User: What surface does this antibody Fv cover on its target, a HicB-like antitoxin domain protein from Sulfobacillus?

Target: MARYTVIVEKGDGEYFAYVPALPGCTSAGKTPGEALDQIIEAINLTIVYLAEHQIPIPDRVETIAEVEVN

Starting design: VH: QVQLVQSGAEVKKPGASVKVSCKASGYTYTNGFTHWVRQAPGQGLEWMGRINPKYDDIKYAPRLQDRVTMTRDTSTSTVYMELSSLRSEDTAVYYCARGFPIGFSPEYWGQGTTVTVSS VL: DVVMTQSPLSLPVTLGQPASISCKSSQSLDHPYYGTQLNWFQQRPGQSPRRLIYEVSNRDSGVPDRFSGSGSGTDFTLKISRVEAEDVGVYYCMQGLRFTLTFGQGTRLEIK

Predicted complex (target, then binder):
């Protein structure tokens, strides 16, 4: 079982999900839940696609952090 | 292998409507977006909109939103694009396209459906 | 709205010589996490578009290595190192940010 960091952003009245470790792996939805539901399937399909085409699965994103600035 | 097969060519008069179908087979069709793109003779590609058939989540290009309707039939793995109030400017090849997996960039394209609008 | 501008719009090339097509976007296509969402398509006469390159420089399966893409931000280039007869057609750049597709005007490549 692999874990992937997913980022959900809001734009143009929709929610978009993307996976930093898997460039091009994205989804959208009318709610954050819909976008997250779809990105799970998108990740699985992307991993199968990369394996079938003998493309190395990229290294995972190490972290996303929040920092305070003045 | 993912395939997108579209309905056949149509000849229409101005003011009529046309409904083009796009049937998917192979990999997963129900999640993600199917896009519609058209190309007038000798012209470039114009995005018309997209549909996520799982959630019936639709977005139309603003120029066309008053005349285009997208629907789906999940039992037949088919999405539809209907364009109403046809004009001669709507003469074009209409394509459906879908990314693999569910991504920004469509990898799979239908064969195209020619719609001719003439008096 | 993002505007995609290609140059040249017409590209006559001698067989065996290199070709280069420029694409500029009205806003940056870079993203810190999901990469740069610029794609190239080939449309041979009478055919559907075929994706050649995704995310700036990644060739799709079956695309010859004489095709290469480069660029970042707002400026992108498709290069063909040695043009062959089967390369005749129209080439489009495309961005798909937020699942809204925007195509360049197309570049018609012809053998002279």
């Amino acid at each position: 079982m692999a874990r992937y960091t997913v980022i959900v952003e809001k734009g143009d009245g929709e929610y978009f999900a993307y996976v930093p470790a898997l460039p091009g792996c994205t989804s959208a939805g009318k709610t954050p839940g819909e976008a997250l539901d779809q990105i799970i399937e998108a990740i699985n399909l992307t991993i199968v696609y990369l394996a079938e085409h003998q493309i190395p699965i990229p290294d995972r994103v190490e972290t996303i952090a929040e920092v305070e600035v003045n | 292998q993912v395939q997108l097969v579209q309905s056949g060519a149509e000849v229409k008069k101005p003011g009529a409507s046309v409904k083009v179908s796009c049937k998917a087979s192979g990999y997963t069709y129900t999640n993600g977006f199917t896009h519609w793109v058209r190309q007038a003779p000798g012209q470039g590609l114009e995005w018309m909109g997209r549909i996520n058939p799982k959630y019936d989540d639709i977005k139309y290009a603003p120029r066309l939103q008053d005349r285009v309707t997208m629907t789906r039939d999940t039992s037949t793995s088919t999405v539809y694009m209907e364009l109403s109030s046809l004009r001669s400017e709507d003469t074009a090849v209409y394509y459906c396209a879908r990314g693999f997996p569910i991504g920004f960039s469509p990898e799979y394209w239908g064969q195209g459906t020619t719609v001719t609008v003439s008096s | 709205d993002v505007v995609m501008t290609q140059s040249p719009l017409s590209l006559p090339v001698t067989l065996g010589q290199p070709a280069s097509i420029s694409c500029k976007s009205s806003q940056s296509l870079d993203h810190p996490y999901y990469g740069t969402q610029l794609n190239w398509f080939q449309q041979r006469p009478g055919q559907s578009p075929r994706r050649l390159i995704y995310e700036v420089s990644n060739r799709d399966s079956g695309v010859p290595d004489r095709f290469s893409g480069s660029g970042s931000g707002t400026d992108f280039t498709l290069k063909i190192s040695r043009v062959e007869a089967e390369d005749v057609g129209v080439y489009y750049c495309m961005q798909g940010l937020r699942f809204t597709l925007t195509f360049g005007q197309g570049t018609r490549l012809e053998i002279k």

Model: It covers a stretch of strands, including Phe16, Tyr18 and Thr26 to Ala28, and a helix face running from Glu34 past Leu45. Acidic side chains dot both regions. Target residues have no prefix here, while H: and L: mark the binder's heavy and light chains, numbered sequentially rather than by an antibody scheme. Every structure and binding outcome is computed, and none is measured.

User: Is H:Asn31 to Val an upgrade?

Model: Yes, a predicted upgrade. In CDR-H1, the asparagine rests against Glu41. Valine keeps that contact and reaches Leu45, a nonpolar partner that probably suits it better than an amide. H:Gly32 also gains a backbone hydrogen bond with Gln38, and H:Phe100 meets Leu45. This mutant becomes the working design.

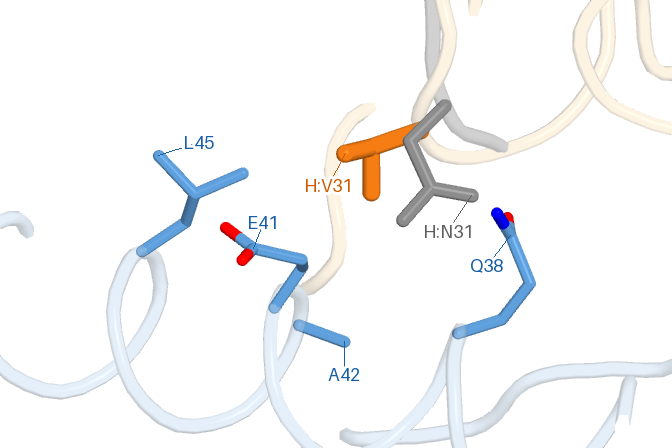
H:Asn31 to Val, with the old side chain gray, the new one orange, and target residues Gln38, Glu41, Ala42 and Leu45 blue. The close-ups each come from a single predicted structure, whose polar contacts are dashed; the text follows the consensus of the predictions, so the two can differ.

User: How's binding affected by H:Gly32 to Ser?

Model: Negatively, in the prediction. Serine loses the glycine's backbone hydrogen bond with Gln38 and finds no lasting contact of its own. The bond between H:Thr30 and Gln38 goes too, suggesting that a side chain here disturbs the loop's fit. A new backbone bond between H:Asp56 and Lys30 does not compensate, so glycine stays.

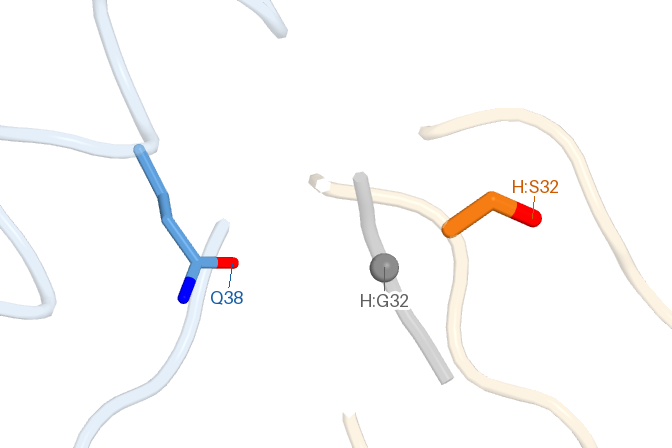
H:Gly32 to Ser, shown with target Gln38.

User: Claim: the mutant combining L:Tyr33 to Val and L:Gly35 to Ala binds about as well as the working design. True or false?

Model: False; it is predicted to bind better. In CDR-L1, the tyrosine lies against Ile7, Tyr18 and Pro20, whereas valine retains only Pro20. But where the glycine has no settled contact, alanine nestles against Pro23, and their backbones form a hydrogen bond. That may outweigh the lost ring contacts, though neither mutation can be credited alone. Both are carried forward.

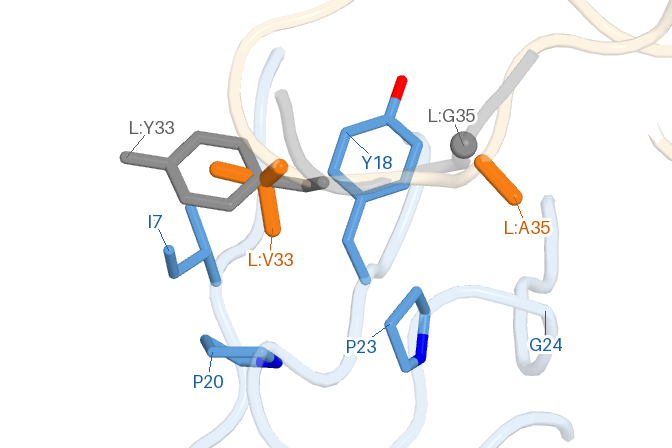
L:Tyr33 to Val and L:Gly35 to Ala, with target Ile7, Tyr18, Pro20 and Pro23.

User: Is H:Tyr55 to Gly an upgrade?

Model: No, a large predicted downgrade. This CDR-H2 tyrosine lies along Glu34 and Gln38, hydrogen-bonds to Asp37 and makes a backbone hydrogen bond with Lys30. The mutant cannot be placed reliably on the target, so its contacts are unknown, but removing the whole side chain plausibly removes an anchor. Tyrosine stays.

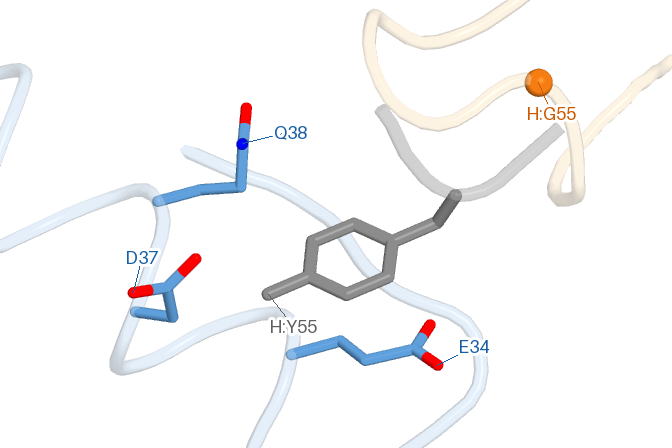
H:Tyr55 to Gly, laid onto the earlier design's pose, with target Glu34, Asp37 and Gln38.

User: How's binding affected by H:Lys54 to Thr?

Model: Negatively, as modelled. The CDR-H2 lysine forms a salt bridge with Asp37, while the short, neutral threonine only grazes Gln38. Elsewhere, H:Val31 reaches Ala42 and L:His31 hydrogen-bonds to Glu9, but L:Tyr34 leaves Thr26. Losing a positive charge beside the acidic helix is the likely cost, and lysine is kept.

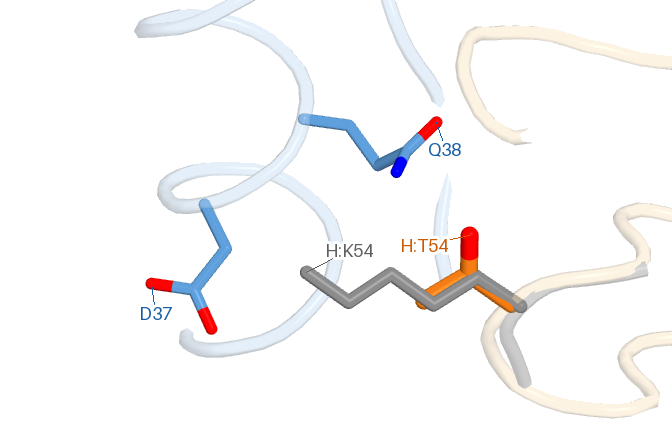
H:Lys54 to Thr, with target Asp37 and Gln38.

User: Claim: H:Gly103 to Val together with L:Tyr34 to Ala leaves binding about equal to the working design's. True or false?

Model: True, about equal in the prediction. In CDR-H3, the glycine's backbone hydrogen-bonds to that of Gly24, which valine merely brushes. In CDR-L1, alanine keeps the tyrosine's contact with Tyr18 but gives up Thr26, and L:Val33 gains Tyr18. The mutations could each be neutral or could cancel out. The working design is unchanged.

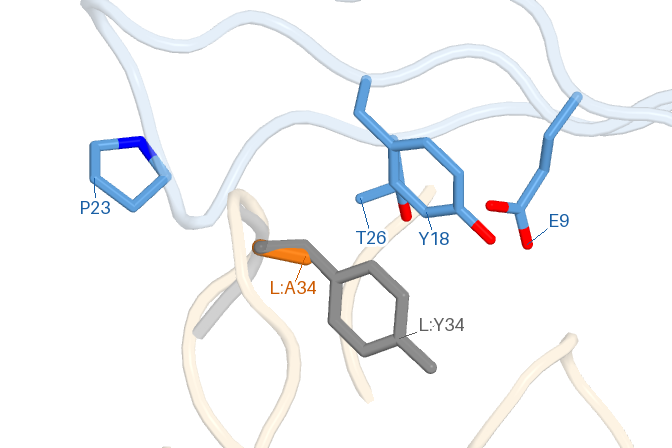
L:Tyr34 to Ala, with target Glu9, Tyr18, Pro23 and Thr26.

User: Is H:Phe33 to Ile plus H:Pro101 to Thr an upgrade?

Model: No, a steep computed downgrade. The CDR-H1 phenylalanine covers Ala28, and the CDR-H3 proline sits against Leu45 and Tyr49. No trustworthy arrangement of the mutant complex emerges. Losing the flat aromatic ring, the proline's rigidity or both could be responsible, and neither mutation is kept.

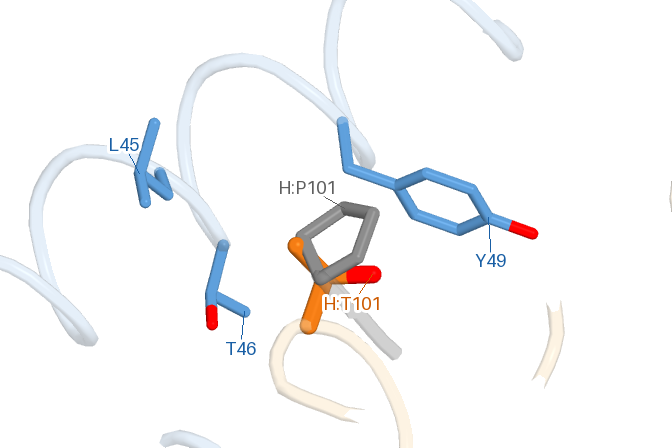
H:Pro101 to Thr, with target Leu45, Thr46 and Tyr49.

User: How's binding affected by L:Phe99 to Met?

Model: It is predicted to weaken. This CDR-L3 phenylalanine spans Phe16, Thr26, Ser27 and Ala28 on the strands. Methionine holds on to the rest but loses Phe16, which suggests that a flexible nonpolar chain cannot replace contact between aromatic rings. Phenylalanine remains.

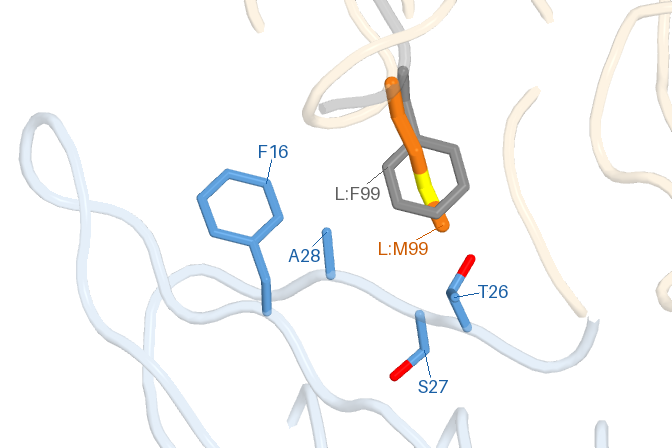
L:Phe99 to Met, with target Phe16, Thr26, Ser27 and Ala28.

User: Claim: the H:Tyr55 to Asn mutant and the working design bind about equally. True or false?

Model: False; the mutant is expected to bind far worse. Asparagine touches and hydrogen-bonds to Glu34 but drops the tyrosine's contacts with Lys30, Asp37 and Gln38. H:Thr30 and H:Gly32 also lose their bonds with Gln38, and H:Lys54 loses its salt bridge. The tyrosine, which stays, seems to help seat both CDR-H1 and CDR-H2 against the helix.

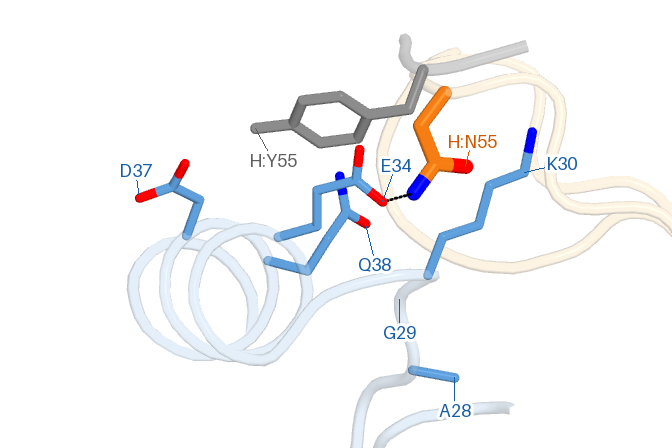
H:Tyr55 to Asn, with target Lys30, Glu34, Asp37 and Gln38.

User: Is H:Phe33 to Tyr an upgrade?

Model: No, a large downgrade by prediction. Either ring contacts Ala28, but in the mutant H:Pro101 loses Tyr49 and L:Ala35 no longer nestles against Pro23. The added hydroxyl may be hard to accommodate and shift the binder, although the contacts alone do not explain so large a drop. Phenylalanine is retained.

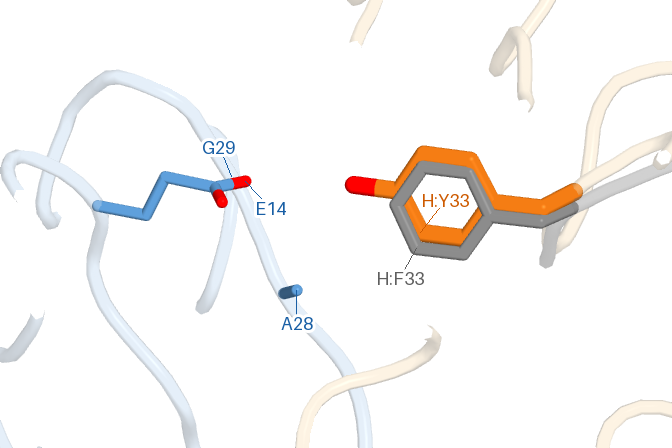
H:Phe33 to Tyr, with target Glu14, Ala28 and Gly29.

User: How's binding affected by H:Gly32 to Thr?

Model: Negatively, in the model. Like serine, threonine makes no stable target contact, and the backbone bonds linking H:Thr30 and H:Gly32 to Gln38 disappear, even as H:Val31 gains Ala42. The loop probably needs glycine's small size or backbone freedom here, so it stays.

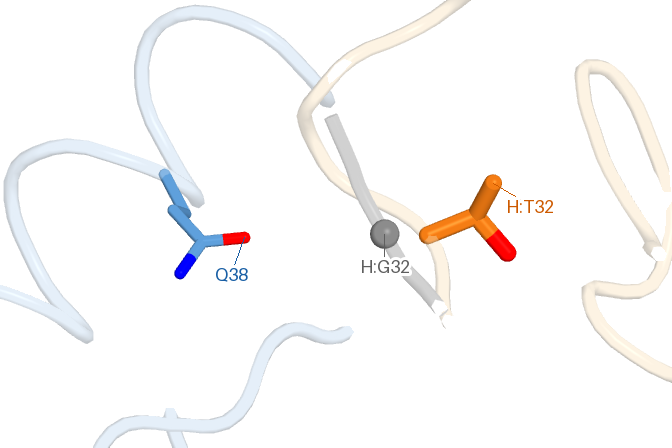
H:Gly32 to Thr, shown with target Gln38.

User: Claim: the H:Tyr55 to Arg mutant binds about as well as the working design. True or false?

Model: False; its predicted binding is far worse. A positive charge might seem suited to Glu34 and Asp37, yet the mutant has no dependable placement from which to read contacts. Flexible arginine presumably cannot reproduce the way the tyrosine's ring and hydrogen bonds fit the helix. It is not adopted.

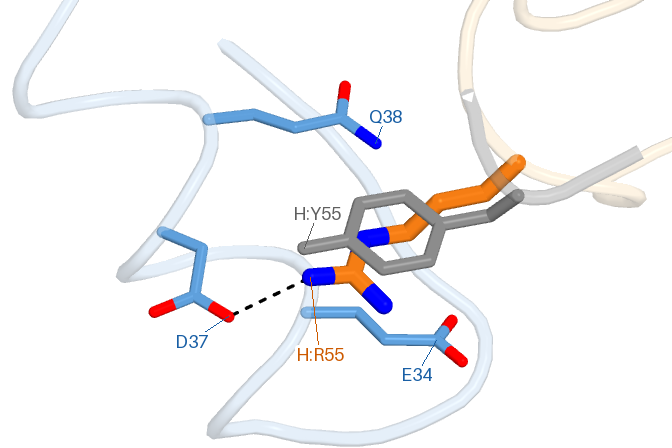
H:Tyr55 to Arg, with target Glu34, Asp37 and Gln38.

User: Is L:Tyr34 to Ala on its own an upgrade?

Model: Yes, a computed upgrade. Alanine again keeps Tyr18 and gives up Thr26, while L:Val33 gains Tyr18. Less bulk may let CDR-L1 settle better around that target ring. The result also suggests that H:Gly103 to Val offsets this benefit in the paired mutant. L:Ala34 joins the working design.

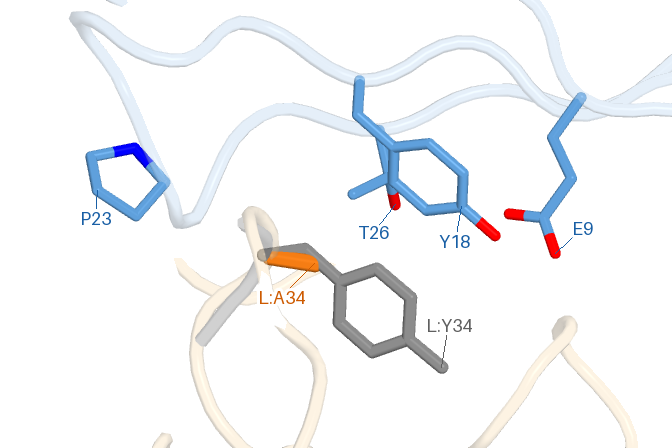
L:Tyr34 to Ala, with target Glu9, Tyr18, Pro23 and Thr26.

User: How's binding affected by H:Tyr55 to His?

Model: Very negatively, as predicted. Histidine preserves contact with Glu34, Asp37 and Gln38, including the hydrogen bond to Asp37, but loses the backbone bond with Lys30. Elsewhere, L:Arg98 loses its salt bridge to Asp12. Other changes look helpful: H:Ile102 meets Thr46, H:Gly103 bonds with Gly24, and H:Asp57 is no longer near the like charge of Glu34. Tyrosine's longer reach may matter, but the contacts only partly explain the size of the loss. Tyrosine stays.

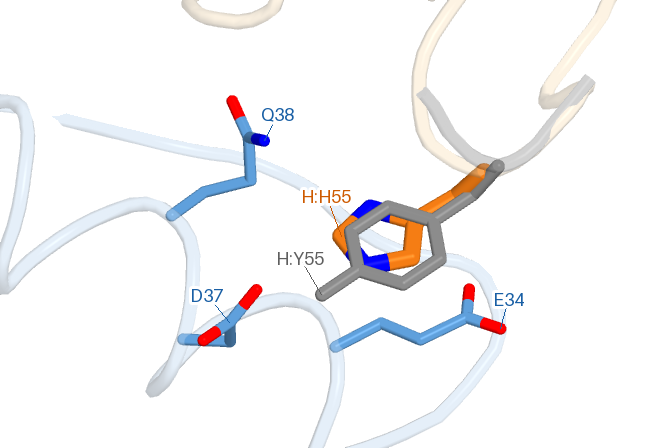
H:Tyr55 to His, with target Glu34, Asp37 and Gln38.

User: Claim: changing H:Val31 to Asn leaves binding about equal. True or false?

Model: False; modelled binding is far worse. Asparagine adds a hydrogen bond to Glu41 but loses Leu45, and the backbone bonds of H:Thr30 and H:Gly32 with Gln38 vanish. Valine's nonpolar contact appears to position the surrounding loop in a way that the new polar bond does not. Valine is kept.

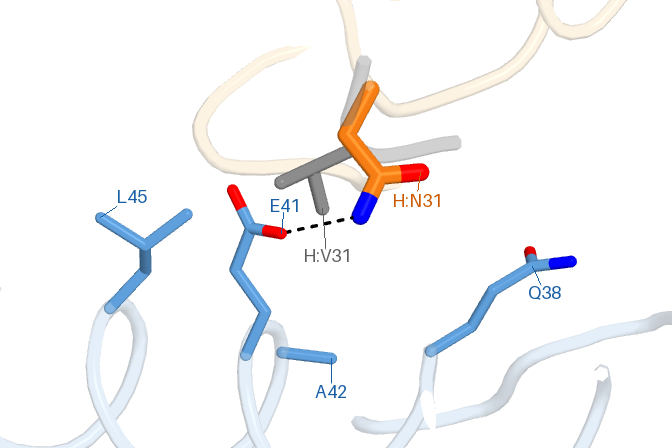
H:Val31 to Asn, with target Gln38, Glu41, Ala42 and Leu45.

User: Is L:Arg98 to Leu an upgrade?

Model: No, a predicted downgrade. The CDR-L3 arginine leans on Phe16 and forms salt bridges with Glu9 and Asp12. Leucine keeps only Phe16. Although H:Lys59 picks up Asp12 and H:Phe100 reaches Ala42, this acidic edge seems to favor a positive charge from the light chain. Arginine remains.

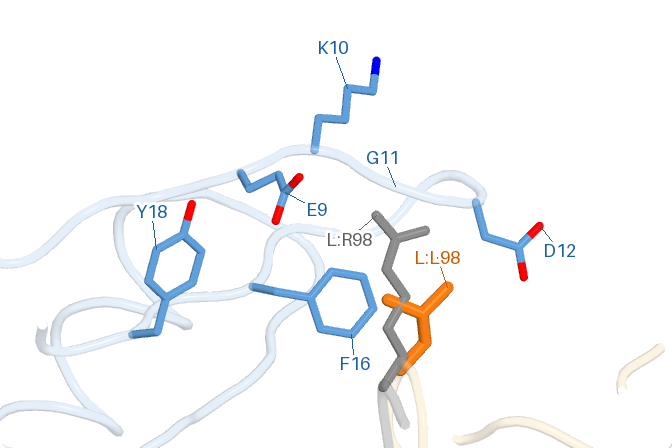
L:Arg98 to Leu, with target Glu9, Asp12, Phe16 and Tyr18.

User: How's binding affected by H:Ile102 to Tyr?

Model: It isn't, really, according to the prediction. The CDR-H3 isoleucine only skims Thr46, whereas tyrosine lies against Thr46, Tyr49 and Leu50. However, neighboring H:Pro101 loses Leu45, so the gain and loss may cancel. The working design keeps isoleucine.

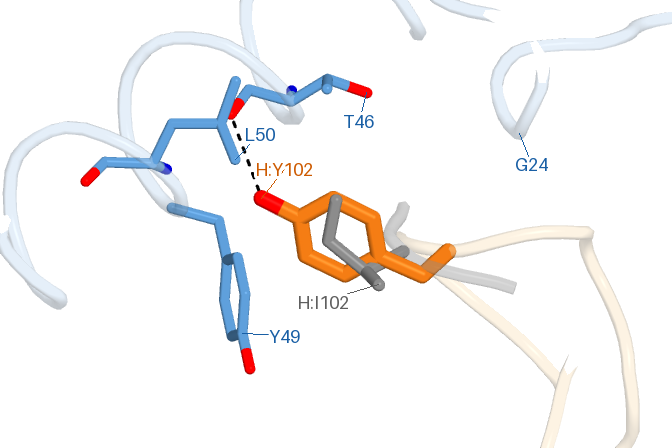
H:Ile102 to Tyr, with target Gly24, Thr46, Tyr49 and Leu50.

User: Which design comes out best overall?

Model: The one carrying H:Asn31 to Val, L:Tyr33 to Val, L:Tyr34 to Ala and L:Gly35 to Ala. It is predicted to bind far better than the start, with moderate confidence in its modelled interface.

Final design: VH: QVQLVQSGAEVKKPGASVKVSCKASGYTYTVGFTHWVRQAPGQGLEWMGRINPKYDDIKYAPRLQDRVTMTRDTSTSTVYMELSSLRSEDTAVYYCARGFPIGFSPEYWGQGTTVTVSS VL: DVVMTQSPLSLPVTLGQPASISCKSSQSLDHPVAATQLNWFQQRPGQSPRRLIYEVSNRDSGVPDRFSGSGSGTDFTLKISRVEAEDVGVYYCMQGLRFTLTFGQGTRLEIK

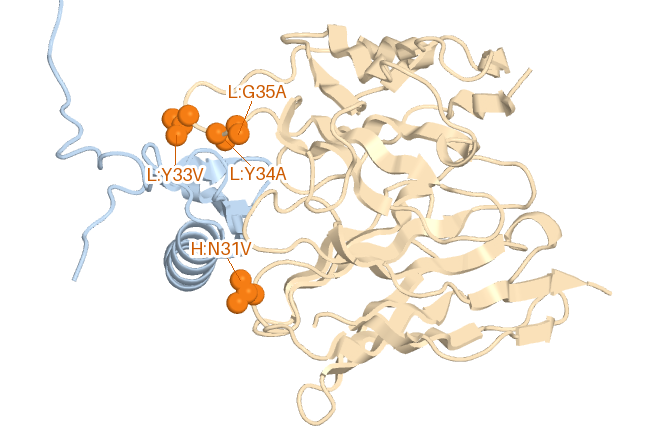
The whole final complex, with the target pale blue, the binder pale orange and the side chains that differ from the start as orange spheres.

User: What does this target want from a binder?

Model: Along the helix, the predictions favor H:Tyr55 against Glu34, Asp37 and Gln38, and positive H:Lys54 beside Asp37. They favor small, nonpolar H:Val31 on Leu45, with H:Gly32 apparently letting the loop hydrogen-bond to Gln38. Over the strands, they favor the aromatic rings of H:Phe33 on Ala28 and L:Phe99 on Phe16, with positive L:Arg98 meeting Glu9 and Asp12. Around Tyr18, Pro20 and Pro23, they prefer the compact set of L:Val33, L:Ala34 and L:Ala35.

They argue against replacing H:Tyr55, even with histidine, giving H:Gly32 a side chain, putting an amide in place of H:Val31, adding a hydroxyl to H:Phe33, or removing the charge of H:Lys54 or L:Arg98. H:Ile102 tolerates tyrosine, but the extra contact brings no predicted gain in binding.